Biochemist: The target is a zinc finger DksA/TraR C4-type domain-containing protein: MDGTTSLNDGRLRGQDLDAPERGAHGHEASRPAAGDLTREQIEELTALLLERRRGDQAEAERLAESLGIVLSARSDATADDEHDPEGPTLSSEWSRLQALRGETSDDIRAVDAALDRIRQGTYGACARCGSPIGVDRLRARPTAELCIGCALVVDS

The starting binder is a nanobody: QVQLQESGGGSVQAGGSLRLSCVASGSGFSIIDMDWYRQAPGKQRELVAGILSNGNTFYGDFVKGRFTISRDNAKNTVYLQMDSLKPEDTAVYYCAALVLGPDPPLESYWGHGTQVTVSS

The predicted pose of the binder on its target:
Amino acid sequence: MDGTTSLNDGRLRGQDLDAPERGAHGHEASRPAAGDLTREQIEELTALLLERRRGDQAEAERLAESLGIVLSARSDATADDEHDPEGPTLSSEWSRLQALRGETSDDIRAVDAALDRIRQGTYGACARCGSPIGVDRLRARPTAELCIGCALVVDS
Amino acid sequence: QVQLQESGGGSVQAGGSLRLSCVASGSGFSIIDMDWYRQAPGKQRELVAGILSNGNTFYGDFVKGRFTISRDNAKNTVYLQMDSLKPEDTAVYYCAALVLGPDPPLESYWGHGTQVTVSS
């Protein structure tokens, strides 16, 4: 589903406003434990995900600016392009920037999916086998959905 | 429940300085991220600066070293020091916080905003 989750402003939020009061019954006993992560580890990993998302957002903005510059240079260069050494270079630069834009967009989606798993209480559990992914793996790859064992299976 | 209260806005001449404060009140929550956003008339809201619970800071490109975000954990307060202000910085400035709580586990809150006006 490609809902219009508005994350353009570099925030995790983008949906509705504040949460209305839920009354006095929001007890901890109703939250499932997933992935054997402590509250402090979830705080740490949430901050890592947010930091990563901010870097991706800033990179997306820089790529958009660079693509605009390349488009402008291509328009100007076509008037002088008889053996213009920048012609093939501009086409290669366009392709490279578009690939980076795609990679950045994919990472933003993976980060947002990981944050959604935190909201749902399922973060840290392997999506394939249910075992803990492990805090050290999540520190290195906070968007990971699979434990190392299951990740090796799907990469084959 | 977490409530955010901004203060420190006002009018200043170009080249001047202002210090915004945002106080978070409430209990039972860990504040993971506190941000400042701004919105000028007719423009989209944009990130000015943010500070994560791990101390990492982030700034919008337009800031160019003129603003500094800092955090006082004992007071649950975030500050935005704005120096070398320009008329283009005129906007309503909003505090936002992402909070890790027991239920729901992750929730964000917004302040009501404080006006900053920079005269040429």
């Amino acid at each position: 589903m490609d809902g219009t989750t508005s994350l353009n402003d570099g925030r995790l939020r983008g949906q509705d406003l504040d949460a209305p009061e839920r009354g006095a019954h929001g007890h901890e006993a109703s939250r499932p434990a997933a992935g054997d992560l402590t509250r402090e580890q979830i705080e740490e990993l949430t901050a890592l995900l947010l930091e990563r998302r901010r870097g991706d957002q800033a990179e997306a903005e820089r790529l958009a600016e660079s693509l605009g510059i390349v488009l402008s240079a291509r328009s100007d260069a076509t008037a002088d392009d008889e053996h213009d050494p920048e012609g093939p270079t501009l086409s290669s630069e366009w392709s490279r920037l578009q690939a980076l834009r795609g990679e950045t967009s994919d990472d933003i989606r993976a980060v947002d999916a990981a944050l959604d798993r935190i909201r749902q209480g399922t973060y840290g559990a392997c999506a394939r086998c249910g075992s803990p992914i492990g805090v050290d793996r999540l520190r290195a790859r906070p968007t990971a959905e699979l434990c190392i064992g299951c990740a090796l299976v799907v990469d084959s | 429940q977490v409530q955010l209260q901004e203060s420190g806005g006002g009018s200043v001449q170009a080249g001047g300085s202002l210090r915004l404060s945002c106080v978070a009140s409430g209990s039972g929550f860990s504040i993971i991220d506190m941000d400042w956003y701004r919105q000028a008339p007719g423009k989209q809201r944009e990130l000015v600066a943010g500070i994560l619970s791990n101390g990492n800071t982030f700034y919008g490109d337009f800031v160019k070293g003129r603003f500094t975000i800092s955090r006082d954990n004992a007071k649950n307060t975030v500050y935005l020091q704005m120096d070398s202000l320009k008329p283009e910085d005129t906007a309503v400035y909003y505090c936002a916080a992402l909070v890790l709580g027991p239920d729901p586990p992750l929730e964000s809150y917004w302040g009501h905003g404080t006006q900053v006006t920079v005269s040429s």

Where do they meet?

Structural biologist: Mainly along a target helix running from Arg39 past Leu50 to Arg54, with Arg119 nearby. All three nanobody CDR loops take part. Numbering is sequential along each chain, not by an antibody scheme. The structures and effects discussed here are computed, not measured, and real binding may differ.

Biochemist: With that nanobody as the baseline, what does L52D do?

Structural biologist: Leu52 in CDR2 rests against target Leu50 and Glu51. The mutant has lower predicted affinity and no reliable placement. Aspartate probably sacrifices nonpolar contact while bringing a negative charge near Glu51.

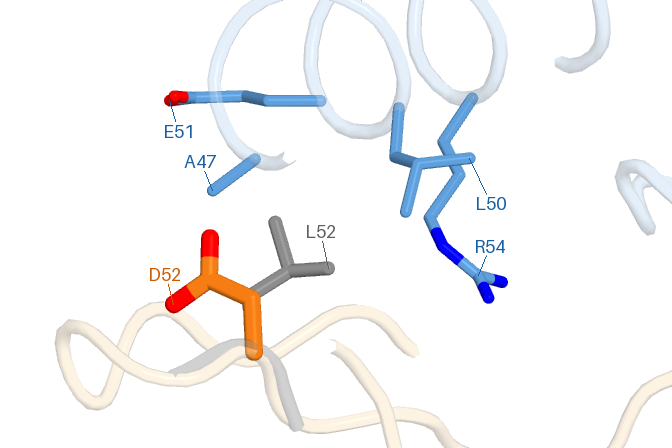
L52D overlaid near target Leu50 and Glu51, with the old side chain gray, the new one orange and target residues blue. Each close-up shows one of several predicted models, with close polar atoms joined by dashes; some don't hold up in repeat predictions, and the text doesn't count them.

Biochemist: What about D103Y+L106I in CDR3?

Structural biologist: Asp103 has no consistent partner, whereas Leu106 lies against target Arg119 and hydrogen-bonds to it through the backbone. The pair underperforms in silico. Its binding geometry is uncertain; isoleucine's earlier branching might disturb the Arg119 contact, but either mutation could be responsible.

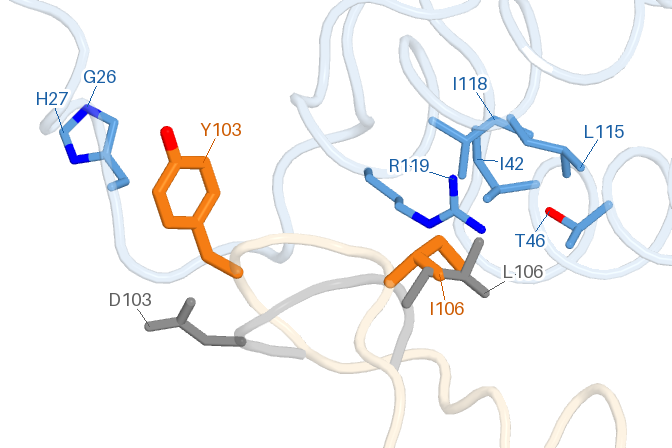
D103Y+L106I, with target His27, Ile118 and Arg119.

Biochemist: And an aromatic ring at 52, L52Y?

Structural biologist: This again replaces the leucine touching target Leu50 and Glu51. Predicted affinity is lower, and no dependable arrangement emerges. Taken with aspartate, that suggests a preference for a moderately sized nonpolar side chain.

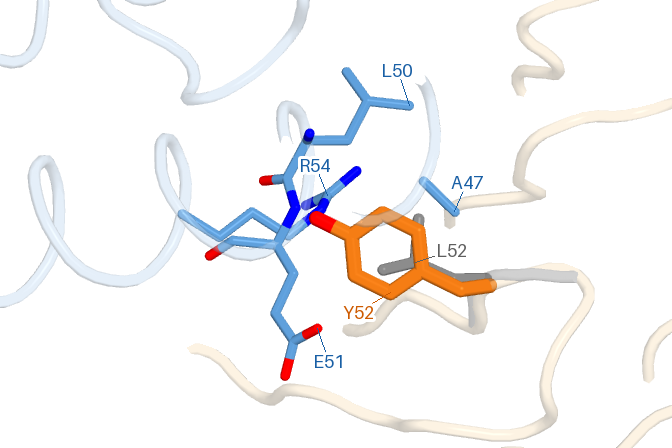
L52Y overlaid beside target Ala47, Leu50, Glu51 and Arg54.

Biochemist: How does S30Q+D103W fare?

Structural biologist: Ser30 in CDR1 hydrogen-bonds to target Arg39 and Glu43; Asp103 holds nothing steadily. This mutant underperforms the baseline in silico, with its position unresolved. Glutamine may be too long to reproduce serine's bonds, though the tryptophan could also matter.

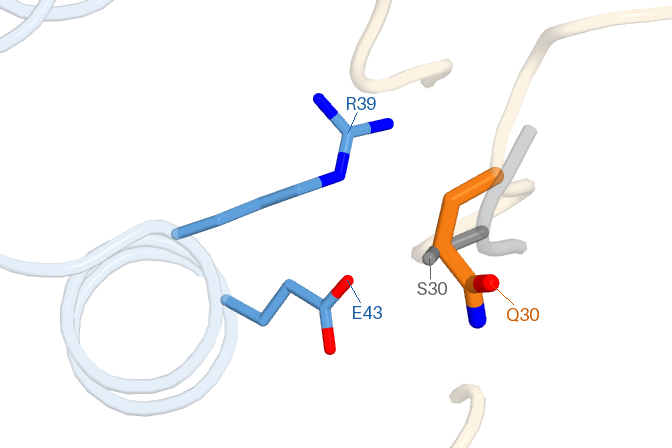
S30Q, with target Arg39 and Glu43.

Biochemist: What happens with N54G+Y109F?

Structural biologist: Binder Asn54 only grazes target Ala47 and Glu51, and Tyr109 makes no lasting contact. Predicted affinity comes out lower. The complex cannot be modelled with confidence, and those sparse contacts do not explain the loss.

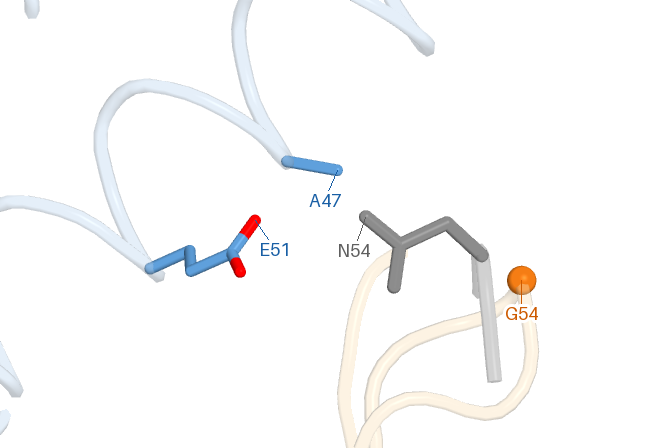
N54G overlaid near target Ala47 and Glu51.

Biochemist: And G101S+E107Y?

Structural biologist: Both are in CDR3, where Gly101 brushes target Arg39 and Glu107 has no regular partner. In silico, the mutant underperforms. It finds no convincing placement; losing glycine's flexibility might strain the loop, but that is conjecture.

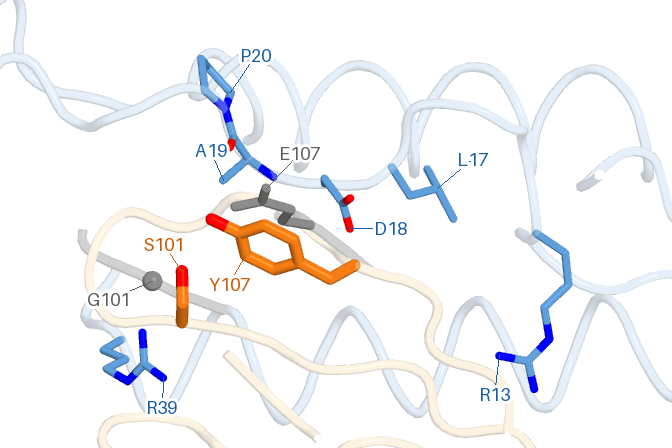
G101S+E107Y, with target Arg13, Asp18 and Arg39.

Biochemist: What comes of I32Y+S108R?

Structural biologist: Ile32 in CDR1 nestles against target Glu43, Thr46 and Ala47, while Ser108 has no stable contact. Predicted affinity is far lower, without a trustworthy structure. Tyrosine may be too bulky so close to the helix, although the added arginine is an equally untested explanation.

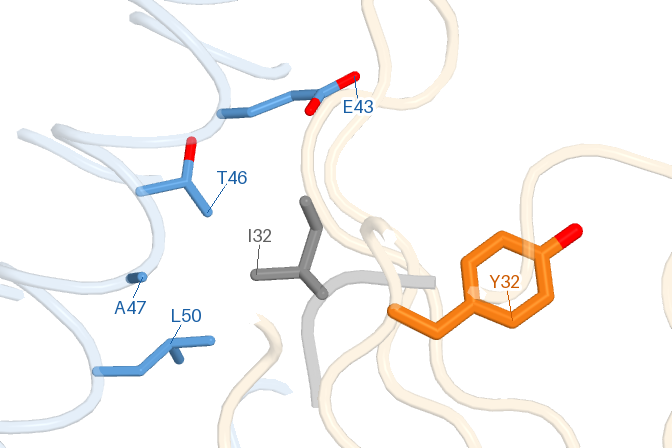
I32Y overlaid near target Glu43, Thr46, Ala47 and Leu50.

Biochemist: How about L98E+L100R?

Structural biologist: These CDR3 leucines cover the target helix: Leu98 meets Leu50, while Leu100 meets Ile42 and Glu43 and makes a backbone hydrogen bond to Arg39. The mutant underperforms by a wide margin in silico, and its orientation is unclear. Two nonpolar contacts give way to charges at once, and the new arginine may be repelled by target Arg39.

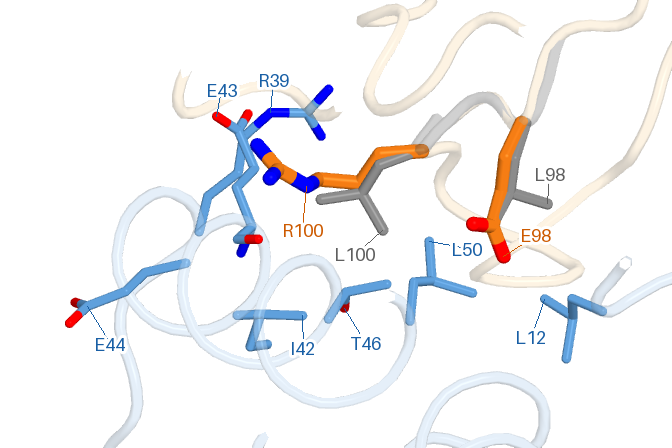
L98E+L100R overlaid near target Arg39, Ile42, Glu43 and Leu50.

Biochemist: What does D33L+D103N do?

Structural biologist: Asp33 in CDR1 forms a salt bridge with target Arg54, and Asp103 lacks a steady partner. Predicted affinity is higher, making this the new baseline. The nanobody shifts, Leu33 settles against target Leu50, and Asn103 skims target Arg31. Covering a nonpolar patch may be worth more than the salt bridge, though neither mutation is tested alone.

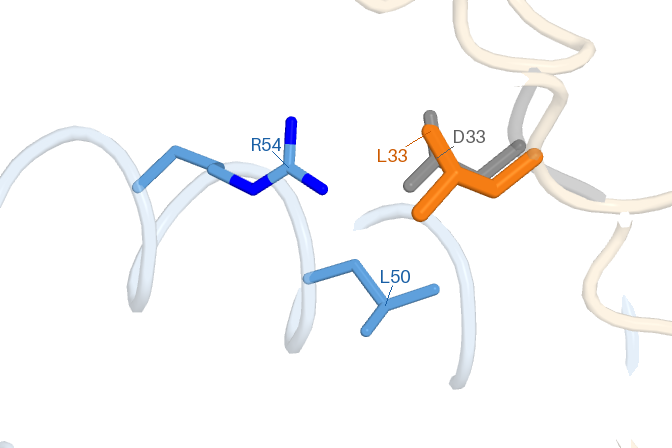
D33L, with target Leu50 and Arg54.

Biochemist: From there, what about L98D?

Structural biologist: Leu98 leans on target Leu50. The mutant outperforms the baseline in silico and is carried forward. In a shifted pose, Asp98 still touches Leu50 and adds a salt bridge to target Arg11. Binder Ser108 gains contact with target Arg13, while binder Leu52 and Leu106 lose theirs with target Leu50 and Ile118, respectively. The new charge pair probably outweighs those losses. The earlier glutamate here is longer, accompanies L100R and sits in a different background, any of which could explain the contrast.

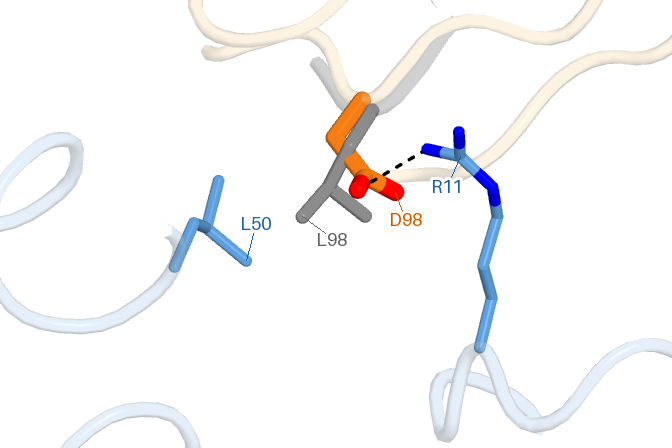
L98D, with the old binder superimposed, beside target Arg11 and Leu50.

Biochemist: And D98R+P105V?

Structural biologist: Asp98 engages target Arg11 and Leu50, and Pro105 sits against target Arg119. Here predicted affinity is much lower. The nanobody adopts a different pose, where Arg98 pairs with target Glu43 and hydrogen-bonds to the backbone of target Asn8, while Val105 has no persistent contact. The new bonds apparently cannot compensate, although charge reversal and proline loss cannot be separated.

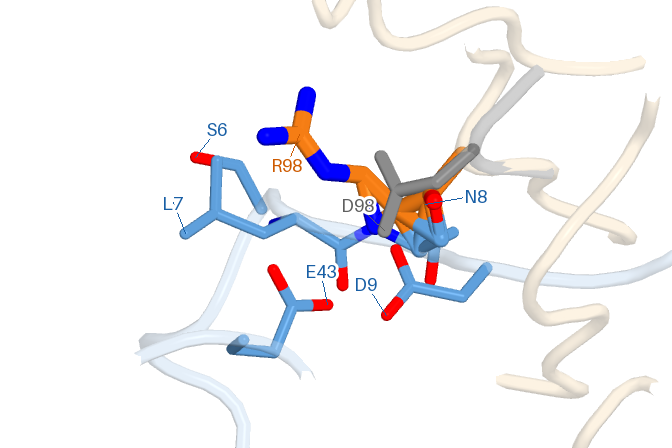
D98R, with the old binder superimposed, near target Asn8 and Glu43.

Biochemist: How does L100V+S108D compare?

Structural biologist: Leu100 contacts target Arg39, Ile42 and Glu43, with a backbone hydrogen bond to Arg39; Ser108 touches target Arg13. This pair outperforms in silico and becomes the baseline. As the pose adjusts, Val100 keeps leucine's contacts and adds target Thr46, while Asp108 just reaches target Arg11 and Gly14. The backbone of binder Gly28 now bonds to Arg39, and Leu106 regains target Ile118, although binder Asp61 approaches the like-charged target Glu61. Valine may seat the loop more snugly, and aspartate may suit the nearby arginines.

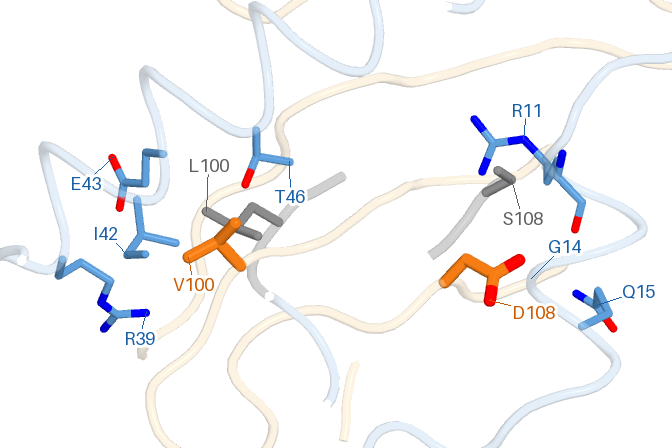
L100V+S108D, with target Arg11, Gly14, Arg39, Ile42 and Thr46.

Biochemist: What about D108T alone?

Structural biologist: Asp108 has only glancing contact with target Arg11 and Gly14. Predicted affinity is essentially unchanged, so the baseline keeps aspartate. The pose shifts and Thr108 has no steady partner. The charge seems dispensable, which points toward valine as the likelier source of the preceding gain.

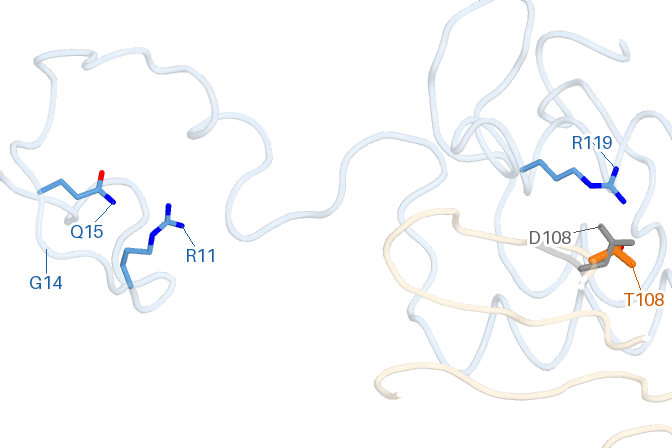
D108T, with target Arg11, Gly14 and Gln15.

Biochemist: What happens with A96W+N103R?

Structural biologist: In the baseline, Ala96 lies against target Arg11 and Asn103 against target Glu21. Predicted affinity is lower for this mutant. The nanobody moves, and neither new residue maintains contact. Tryptophan may crowd Arg11, and arginine forms no lasting salt bridge with Glu21 despite their opposite charges.

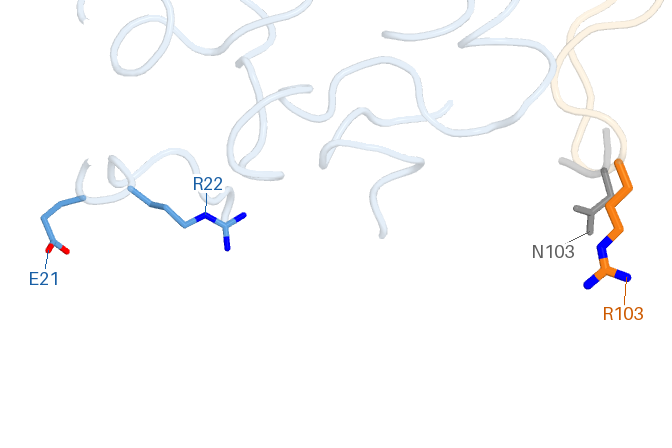
N103R, with target Glu21 and Arg22.

Biochemist: And A97Y+G101T?

Structural biologist: The Ala97 backbone hydrogen-bonds to target Arg11, and Gly101 lightly touches target Arg39. The combination underperforms in silico. With the pose displaced, Tyr97 merely grazes target Arg13 and Thr101 has no consistent contact. Larger side chains may reshape CDR3; both mutants replacing Gly101 lose ground, though each carries another mutation.

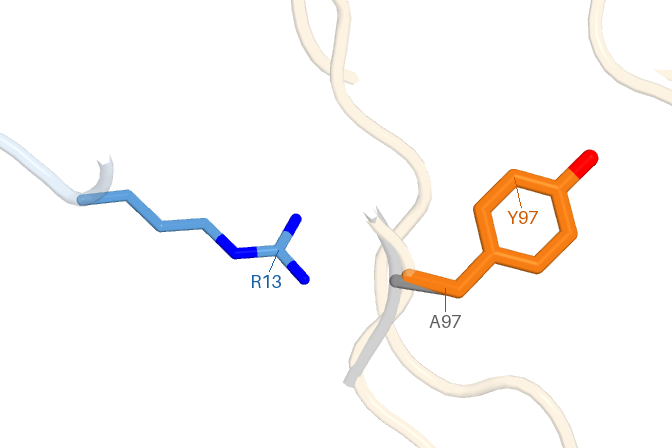
A97Y, with the old binder superimposed, near target Arg13.

Biochemist: Which design is best overall?

Structural biologist: The one carrying D33L+L98D+L100V+D103N+S108D. Its predicted affinity is far higher than the starting nanobody's, and its interface is modelled with confidence. Its sequence is: QVQLQESGGGSVQAGGSLRLSCVASGSGFSIILMDWYRQAPGKQRELVAGILSNGNTFYGDFVKGRFTISRDNAKNTVYLQMDSLKPEDTAVYYCAADVVGPNPPLEDYWGHGTQVTVSS

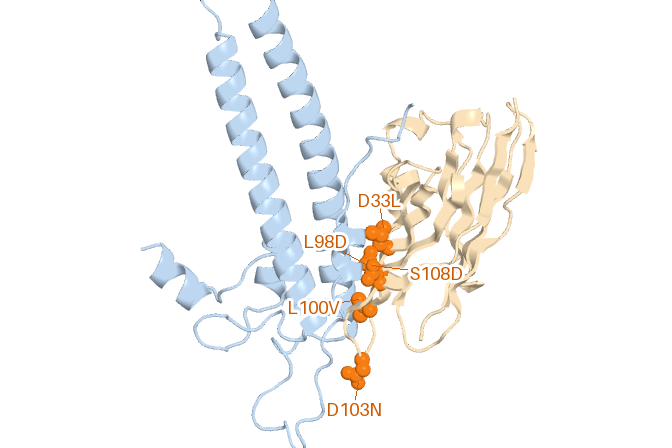
The whole final complex, with the target pale blue, the binder pale orange and side chains that differ from the start as orange spheres.

Biochemist: So what does this target want from a binder?

Structural biologist: The predictions favor compact nonpolar side chains along its helices. Binder Ile32 and Leu33 cover target Leu50, Val100 meets target Ile42 and Thr46, and Leu106 reaches target Leu115, Ile118 and Arg119. Binder Leu52 and Phe58 lie against target Glu51.

Polar partners surround that core. Binder Asp98 and Asp35 pair with target Arg11, which also contacts binder Tyr37, Ala96, Ala97 and Trp110, and Asp35 bridges to target Arg54 as well. Binder Ser30 and Asn56 hydrogen-bond to target Glu43 and Glu51, while the backbones of Gly28 and Val100 hold target Arg39. Binder position 108 accepts aspartate or threonine.

The predictions argue against aspartate or tyrosine at binder position 52. More tentatively, since these mutations come in pairs, they favor avoiding arginine at 98 or 100 and extra bulk at 30, 32, 96, 97 or 101.